User: The surface in question lies on a bacterial protein of the alpha/beta hydrolase family: a strand whose backbone is open to pairing, with helices and loops around it. A 69-residue minibinder covers it. These are the two chains.
Target: MWFDNFRLGKYPDFYKNSQFPQGKESLNQFYRQVTPNTGDYDANVISDAMAKVFDKSGEGILVTHSQGGGPGWYTAIKSDKVKAVIAYEPGSGFVFPEGEVPQPLATSSPFGALAGEAIPMEDFMKLTKISIVIYYGDNIATQPTDEWNKDSWRVRLEMARLWADTVNKYGGDVTVVHLPDIGITGNTHFPFADLNNVKIADVTEAWMHEKGLDK
Starting binder: SKEKLIFFFFDSEEILLFLRSFRLLDFFDDDDDDDDDTSTEDFEKNGKKYELKIRQISPNIFIVSIRKK

Modelled complex:
């Protein structure tokens, strides 16, 4: 169920602390705007197209969300015009050097165990040359649980942290922010559309300022 | 000078309505001239058809979507 997977709550009930807009019209707009991925995608095809976008637009900051996160890493590998990546809620597609892919992470989620992907070291090293921030919202489990939706994102956050450790081990600059750890609570899979999205913009702006990306 | 922000969305452009309420776009966009340039390009790879859509909503902000057709 989208509702549960996006961590709005346990259908039909929202979490008590939810920042998601709950009005009837807001929910109708959300359902019209979310298109479930109904087919395969090829991160290589997508990232080739995105690299051409950067060729035309010039240097910039790549902002990704959810399923776009994996193709985003490949885009940053393929184009030196990507100066930084801001990733909101990446689900899968984390890429590691050959021989350093973590063991798959088991979960109660019907999506199955979460695995990273292997890439050549020389491609991976391109990710160490830029600053990267990854944001995750709330209602993500910190210990294994039968609440499959919270547990699904437990392993996704854990994989993001393993990925960040690997990039940083090779001299990169990846920051993973679990928003409740910094006092921002209630965010769903769509922090930029939650009621508190001004706070999300503020922390992102602060990060950009720290990295010299707001000049 | 401001850095360009290139938002990438796969298989949905309907999230654009959410982005209008996202303050980050307002904060980095100091040119509100309503000049909304959109380009659309179809392409095919491995027997699958895609649509690439680029929407420039300000001098420094681009919304890019790739949708499988």
């Amino acid at each position: 169920m989208w509702f549960d997977n996006f961590r709005l709550g346990k259908y039909p009930d929202f979490y008590k602390n939810s920042q998601f807009p709950q009005g009837k019209e807001s929910l109708n707009q959300f359902y019209r705007q979310v298109t479930p991925n109904t087919g395969d995608y090829d991160a290589n095809v997508i990232s080739d197209a995105m690299a051409k976008v950067f060729d035309k637009s010039g240097e910039g900051i790549l902002v990704t969300h959810s399923q776009g996160g994996g193709p985003g890493w490949y885009t940053a590998i393929k184009s030196d015009k990507v100066k930084a990546v801001i990733a909101y809620e990446p689900g899968s597609g984390f890429v590691f050097p050959e021989g350093e892919v973590p063991q798959p992470l088991a979960t109660s989620s019907p999506f199955g165990a979460l695995a990273g992907e292997a890439i050549p070291m020389e491609d991976f090293m391109k990710l160490t040359k830029i600053s990267i921030v990854i944001y995750y919202g709330d209602n993500i489990a910190t210990q294994p649980t039968d609440e499959w939706n919270k547990d699904s994102w437990r392993v996704r956050l854990e994989m993001a942290r393993l990925w960040a450790d690997t990039v940083n081990k090779y001299g990169g600059d990846v920051t993973v922010v679990h928003l409740p750890d910094i006092g921002i609570t209630g965010n769903t899979h769509f922090p930029f559309a939650d009621l508190n999205n001004v706070k999300i913009a503020d922390v992102t702006e602060a990060w950009m300022h720290e990295k010299g990306l707001d000049k | 000078s401001k850095e360009k922000l290139i938002f990438f969305f796969f298989d949905s452009e309907e999230i654009l309505l959410f982005l209008r309420s996202f303050r980050l776009l307002d904060f980095f966009d100091d040119d509100d001239d309503d000049d909304d340039d959109t380009s659309t390009e179809d392409f095919e790879k491995n027997g699958k058809k895609y649509e690439l859509k680029i929407r420039q909503i300000s001098p420094n902000i681009f919304i890019v979507s790739i949708r499988k057709k």
How do they meet?

Expert: Binder strand 1 runs along target residues Ile61 to Val63, backbone to backbone. Beside it, binder Phe8 and Ile66 lie on target Ile46 and Met50, an oily patch on a helix. Binder helix 1 and the loop after it reach target Phe192 and the helix from Asn197 to Thr204. Charge pairs sit nearer the rim, such as binder Glu3 with target Lys83. All of this is computed, structures and outcomes alike: each outcome reflects how a structure prediction model scores the interface, and no experiment has confirmed any of it.

User: Start with p.Leu17Lys + p.Lys68Ala. What do those residues do?

Expert: Leu17, in helix 1, only grazes target Gln33. Lys68, in strand 4, uses its side chain to hydrogen-bond the backbone of target Asp40. The double swap ranks lower than the starting design, which remains the incumbent. The model settles on no dependable pose, so the new contacts can't be read. Alanine cannot make the lysine's side-chain bond, which may contribute, but the two swaps aren't separated.

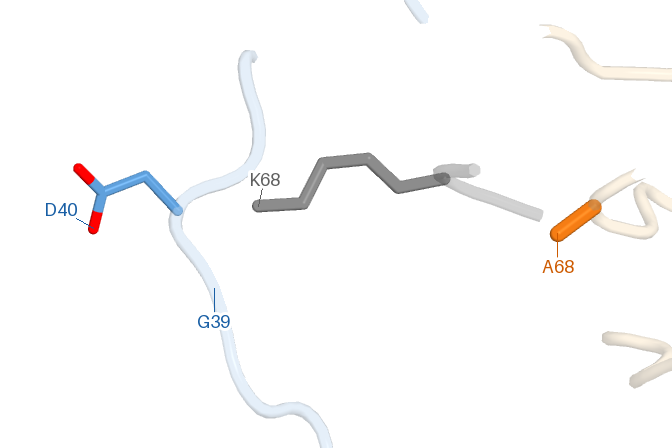
Close-up of p.Lys68Ala laid onto the earlier design's pose, with the old side chain gray, the new one orange, and target Gly39 and Asp40 blue. These views use one predicted model apiece and draw its polar contacts as dashes; the text follows the consensus of the predictions, so the two can differ.

User: What about p.Phe8Leu + p.Phe18Trp?

Expert: Phe8, in strand 1, rests on target Ile46, Met50 and Gly68. Phe18, in helix 1, touches Phe30, Gln33, Phe192 and Ala193. By the model, this pair is more likely to bind, and it becomes the incumbent. Leu8 keeps Ile46 and Met50, while Trp18 keeps all its neighbors but Phe192. Binder Phe10 gains Gly68, yet Glu3 loses its salt bridge with Lys83. Those mixed changes don't explain the gain, or say which swap brings it.

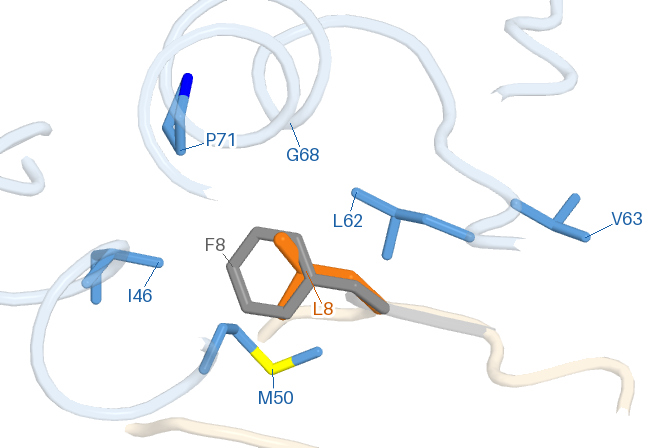
Close-up of p.Phe8Leu beside target Ile46, Met50, Leu62, Val63, Gly68 and Pro71.

User: Next, p.Phe10Tyr + p.Leu24Ala. Both sit in loops.

Expert: Yes, at either end of helix 1. Phe10 lies against target Tyr41, Ile46, Gln67 and Gly68; Leu24 covers Thr204 and Glu205. The pair is predicted to be strongly damaging, and the incumbent stays. No trustworthy pose emerges to show new contacts. Alanine offers much less surface than leucine, and tyrosine brings a polar hydroxyl to a largely oily spot; either could matter.

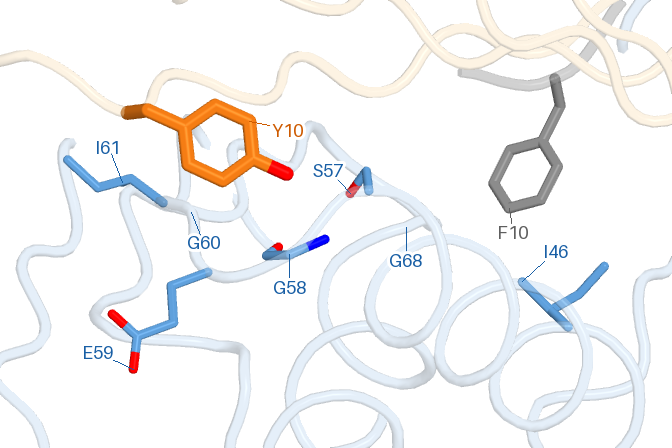
Close-up of p.Phe10Tyr laid onto the earlier design's pose, near target Ile46, Ser57, Gly58, Glu59, Gly60, Ile61 and Gly68.

User: Now a single swap, p.Leu8Lys. That's the leucine on the oily patch?

Expert: It is, lying on target Ile46 and Met50 while its backbone pairs with Val63. Lysine here underperforms the incumbent in silico by a wide margin, so Leu8 stays. The whole pose changes: Lys8 moves to Val53 and Phe54, and its side chain hydrogen-bonds Ser57 and the backbone of Gly58. Polar bonds are gained, but a charged side chain is probably a poor match for the oily patch.

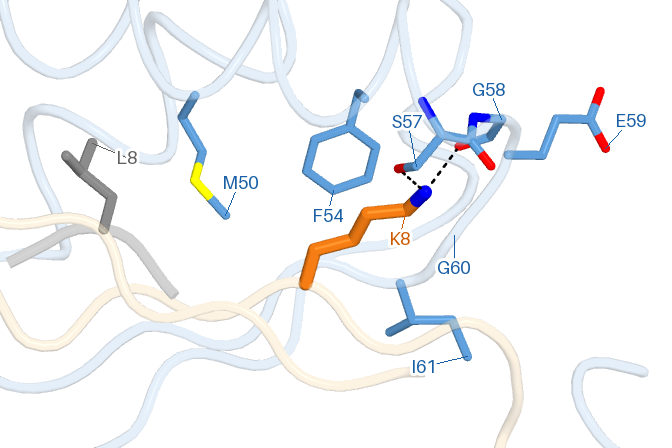
Close-up of p.Leu8Lys, with the old binder laid onto the new pose, near target Met50, Phe54, Ser57, Gly58, Glu59, Gly60 and Ile61.

User: And p.Ser1Asp + p.Phe7Tyr?

Expert: Ser1 grazes target Lys215 at the edge, and Phe7, in strand 1, sits on Val63. The pair ranks far lower, and the incumbent holds. Asp1 still only grazes Lys215, while Tyr7 has just light contact with Leu62 and Val63. The pose shifts, and binder Ser21, Leu24 and Phe27 lose contacts with target Asn197 or Glu205. Tyrosine's added hydroxyl may suit the oily strand poorly, though Asp1 shares the result.

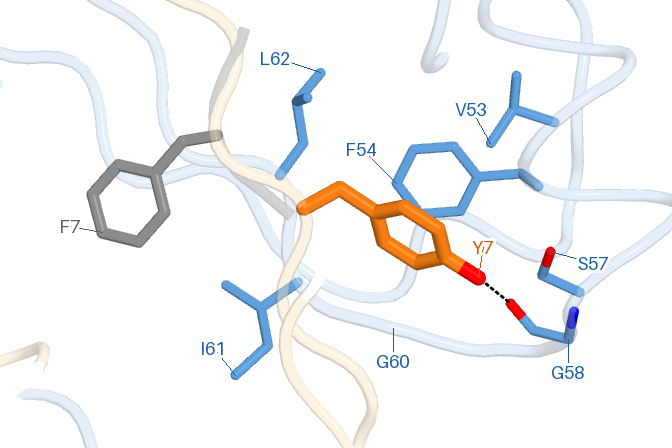
Close-up of p.Phe7Tyr near target Val53, Phe54, Ser57, Gly58, Gly60, Ile61 and Leu62.

User: Position 7 again, this time as p.Phe7Met + p.Ile66Gln?

Expert: Phe7 has its contact with target Val63, and Ile66, in strand 4, covers Ile46 and Met50. Together the swaps are less likely to bind, by the model, and are not carried forward. The binder takes a different pose. Met7 now reaches Ile46, Met50, Leu62 and Pro71, while Gln66 leans on Tyr41 and hydrogen-bonds the backbone of Asp40. One plausible cost is a polar glutamine replacing an oily isoleucine, but Met7 can't be ruled out.

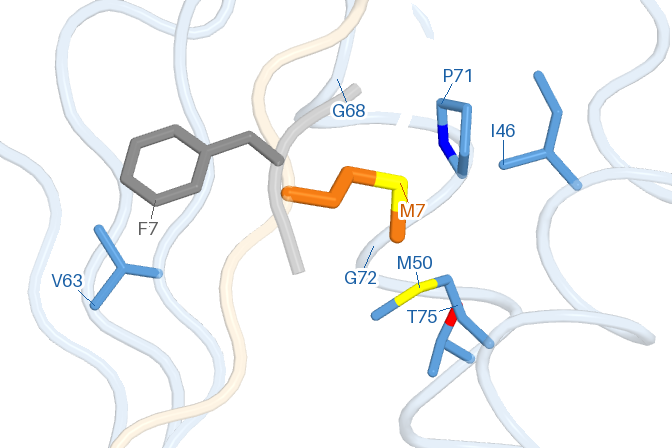
Close-up of p.Phe7Met, with the old binder laid onto the new pose, near target Ile46, Met50, Val63, Gly68, Pro71, Gly72 and Thr75.

User: Does p.Glu13Arg matter, out on helix 1?

Expert: Glu13 has no steady contact with the target. Even so, reversing its charge is predicted to be damaging, and the incumbent keeps glutamate. Arg13 has no steady contact either, so the interface offers no explanation.

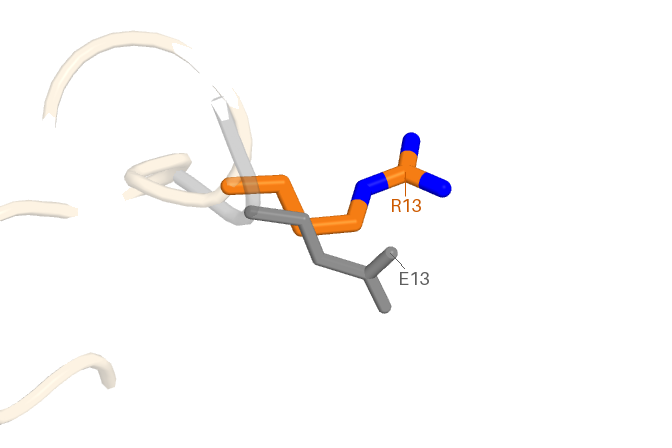
Close-up of p.Glu13Arg, with no target residue close enough to be drawn.

User: What of p.Leu5Phe + p.Lys45His?

Expert: Leu5, in strand 1, sits on target Ile61. Lys45, in strand 2, lies along Val45 and forms a salt bridge with Asp48. The pair falls far below the incumbent in the ranking and is dropped. With no reliable pose, the new contacts stay unknown. Histidine is shorter than lysine and often uncharged, so a weaker charge pair is one possibility; the larger Phe5 is another.

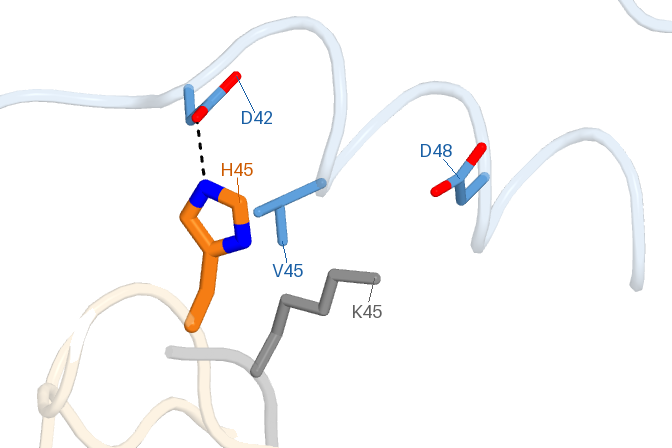
Close-up of p.Lys45His near target Asp42, Val45 and Asp48.

User: Then p.Phe9Gly, where strand 1 gives way to a loop?

Expert: Phe9 merely brushes target His65 and Phe192. Glycine outperforms the incumbent in silico by a large margin and takes its place. Gly9 now makes a backbone hydrogen bond to His65, and Leu8 also pairs with His65. Glu3 regains its salt bridge with Lys83 and pairs with Lys215, though Phe10 gives up Tyr41, Ile46 and Gln67. Small, flexible glycine probably lets the chain settle closer along the target's strand.

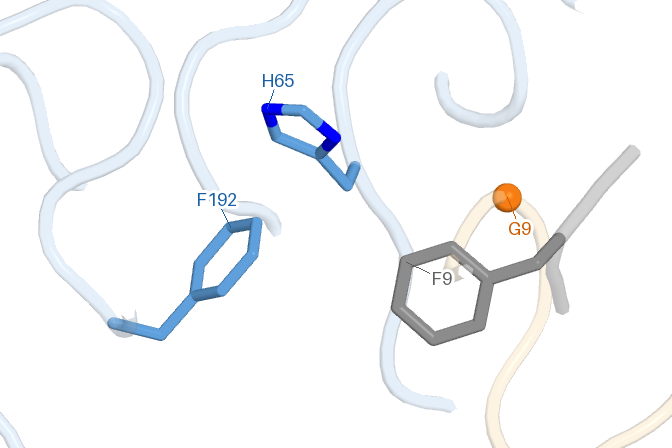
Close-up of p.Phe9Gly near target His65 and Phe192.

User: From that incumbent, p.Trp18Met + p.Phe22Val?

Expert: In the shifted pose, Trp18 covers target Tyr88, Phe192, Asn197, Ile200 and Ala201, and its side chain hydrogen-bonds the backbone of Asn197. Phe22 rests on Ala201, Thr204 and Glu205. The double swap ranks lower, so both aromatics stay. Met18 keeps only Ala193 and Val22 only Asn197. Losing two broad aromatic surfaces is a likely cause, with no way to divide the blame.

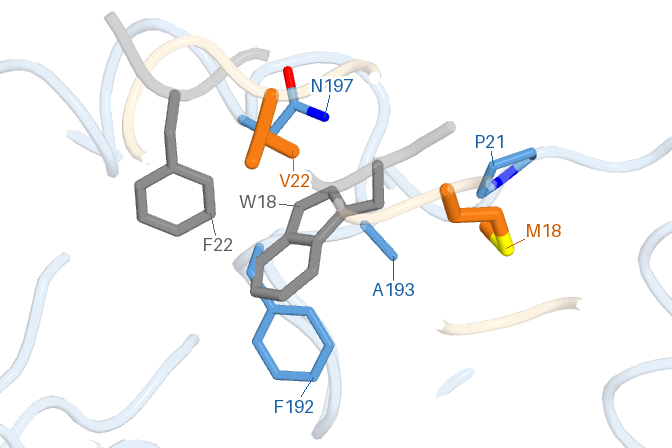
Close-up of p.Trp18Met + p.Phe22Val, with the old binder laid onto the new pose, near target Pro21, Phe192, Ala193 and Asn197.

User: And p.Lys4Leu + p.Ile66Thr?

Expert: Lys4 hydrogen-bonds the backbone of target Ser57 through its side chain, and its own backbone pairs with Ile61. Ile66 lies on Ile46, Ala49 and Met50. The pair is far less likely to bind, by the model, and the incumbent remains. Leu4 ends up on Tyr41, Ile46 and Gln67, Thr66 keeps only Ile46, and Gly9 loses its bond to His65. Leucine cannot replace the lysine's side-chain bond, and threonine is smaller and more polar than isoleucine; both may count.

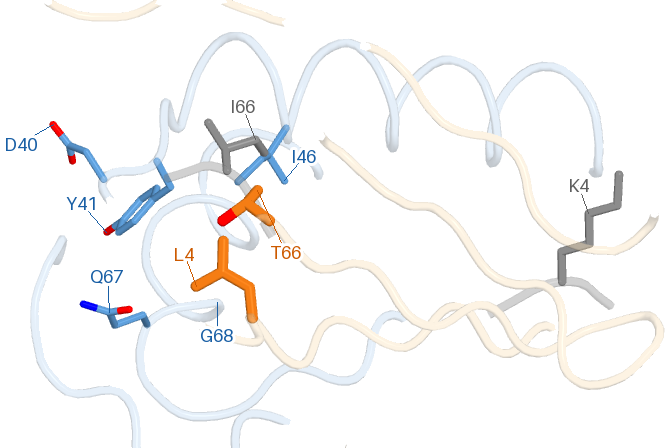
Close-up of p.Lys4Leu + p.Ile66Thr, with the old binder laid onto the new pose, near target Asp40, Tyr41, Ile46, Gln67 and Gly68.

User: How about p.Asp11Thr + p.Asn60Gln, two loop positions?

Expert: Asp11 just grazes target Gln33, and Asn60 has no steady contact. The pair is predicted to be advantageous and becomes the incumbent. Thr11 still only grazes Gln33, and Gln60 touches nothing steadily. Elsewhere, Leu5 gains Val63 and Glu14 gains Phe192. The swapped residues' own contacts don't account for the improvement.

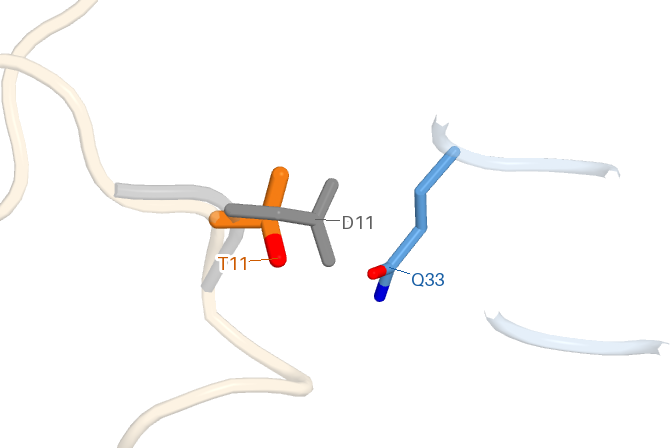
Close-up of p.Asp11Thr near target Gln33.

User: Try p.Ile6Val + p.Gln56Thr. Is Ile6 buried against the target?

Expert: It lies on target Phe54 and Gly60, with its backbone paired to Ile61 and Val63. Gln56, in strand 3, has no steady contact. This design drops far below the incumbent, which is kept. The predicted pose is too uncertain to show what Val6 touches. Valine is slightly smaller than isoleucine, but that alone hardly explains so large a fall.

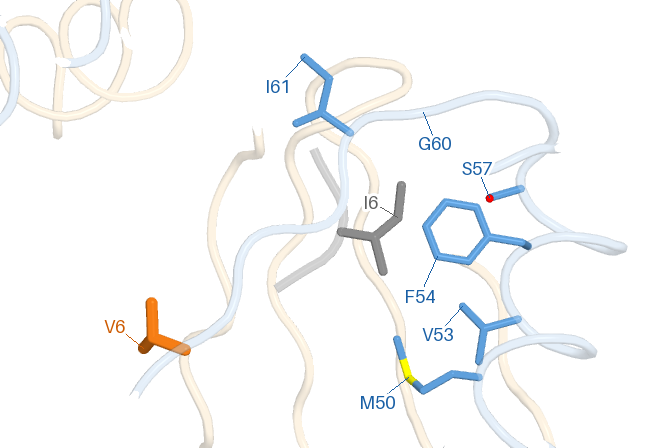
Close-up of p.Ile6Val laid onto the earlier design's pose, near target Met50, Val53, Phe54, Ser57, Gly60 and Ile61.

User: The same valine with another partner, p.Ile6Val + p.Glu13Arg?

Expert: Ile6 has the contacts just described, and Glu13 now grazes target Gln29. The pair underperforms in silico, though less severely than the previous one, and the incumbent stands. Val6 keeps Phe54 and both backbone pairings but loses Gly60; Arg13 has no steady contact. The smaller valine may cost a little, but Arg13 also ranks lower on its own in an earlier background, so Val6 can't be judged alone.

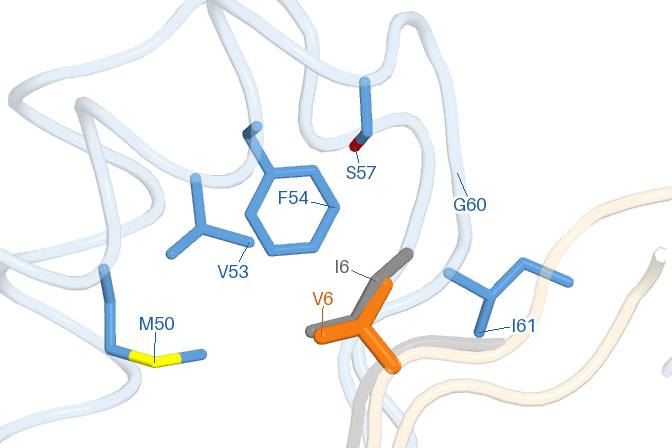
Close-up of p.Ile6Val near target Met50, Val53, Phe54, Ser57, Gly60 and Ile61.

User: What does p.Phe22Asn + p.Lys48Val do?

Expert: Phe22 sits on target Ala201, Thr204 and Glu205, while Lys48, in strand 3, grazes Asp40. The swaps are predicted to be severely damaging, and the incumbent is unchanged. Asn22 hydrogen-bonds Asn197 and touches Val198 and Ala201; Val48 has no steady contact. Arg23 and Leu24 both lose backbone bonds to Glu205. Small, polar asparagine probably fills phenylalanine's place poorly, though Val48 may contribute.

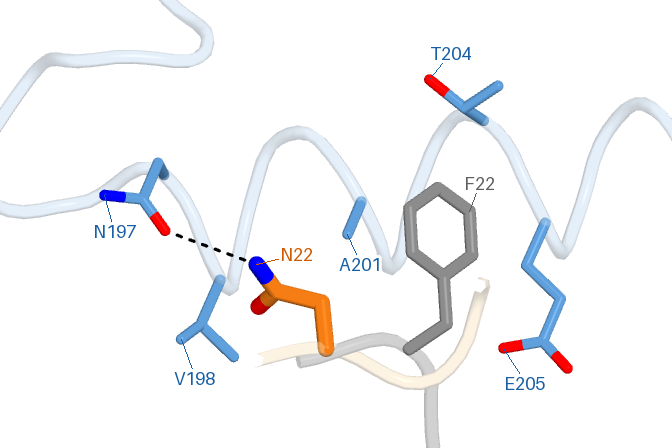
Close-up of p.Phe22Asn near target Asn197, Val198, Ala201, Thr204 and Glu205.

User: And p.Leu5Tyr + p.Ile6Leu, side by side in strand 1?

Expert: Leu5 rests on target Ile61 and Val63; Ile6 has Phe54 and Gly60, plus its backbone pairing. The pair ranks far lower, so neither swap is kept. No dependable pose forms. Tyrosine is bulkier and more polar than leucine, a possible problem here, but Leu6 changes the side chain's shape at the same time.

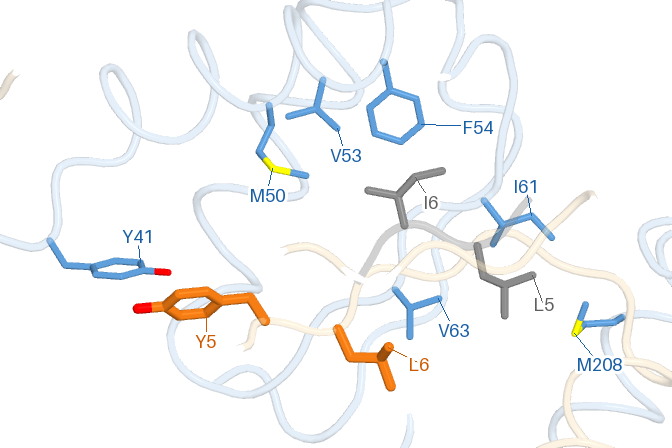
Close-up of p.Leu5Tyr + p.Ile6Leu laid onto the earlier design's pose, near target Tyr41, Met50, Val53, Phe54, Ile61, Val63 and Met208.

User: So which design is the overall best?

Expert: The one carrying p.Phe8Leu, p.Phe18Trp, p.Phe9Gly, p.Asp11Thr and p.Asn60Gln. It ranks far higher than the starting design, with a confident predicted interface.
Final binder: SKEKLIFLGFTSEEILLWLRSFRLLDFFDDDDDDDDDTSTEDFEKNGKKYELKIRQISPQIFIVSIRKK

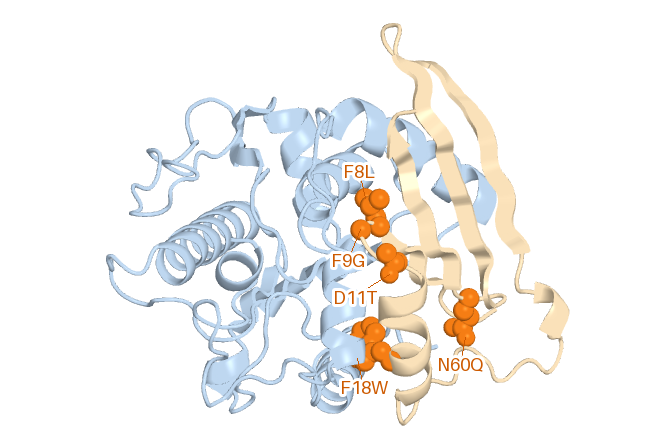
The whole final complex, target pale blue and binder pale orange, with the side chains that differ from the start shown as orange spheres.

User: What does this target want from a binder, then?

Expert: The predictions favor a strand that pairs with target Ile61, Val63 and His65. Binder positions 5 to 8 there want oily side chains, and at position 8 the case against lysine is clear, since that swap stands alone. Position 9 wants glycine, also shown by a single swap. Oily Ile66 suits target Ile46, Ala49 and Met50; both polar replacements rank lower, though each has a partner. Broad aromatics at 18 and 22 suit the surface from Phe192 to Glu205, with the same caution. At the rim, keep the charged partners: Glu3 for Lys83, Lys45 for Asp48, Arg23 for Asp202, and Lys4 for the backbone of Ser57. Only Lys4 and Lys45 are swapped here, each alongside another change. Avoid charge on the oily patch, polar groups along the strand, and shrinking the large side chains. And don't assume a residue without contacts is free to change: p.Glu13Arg ranks lower for reasons the interface doesn't show.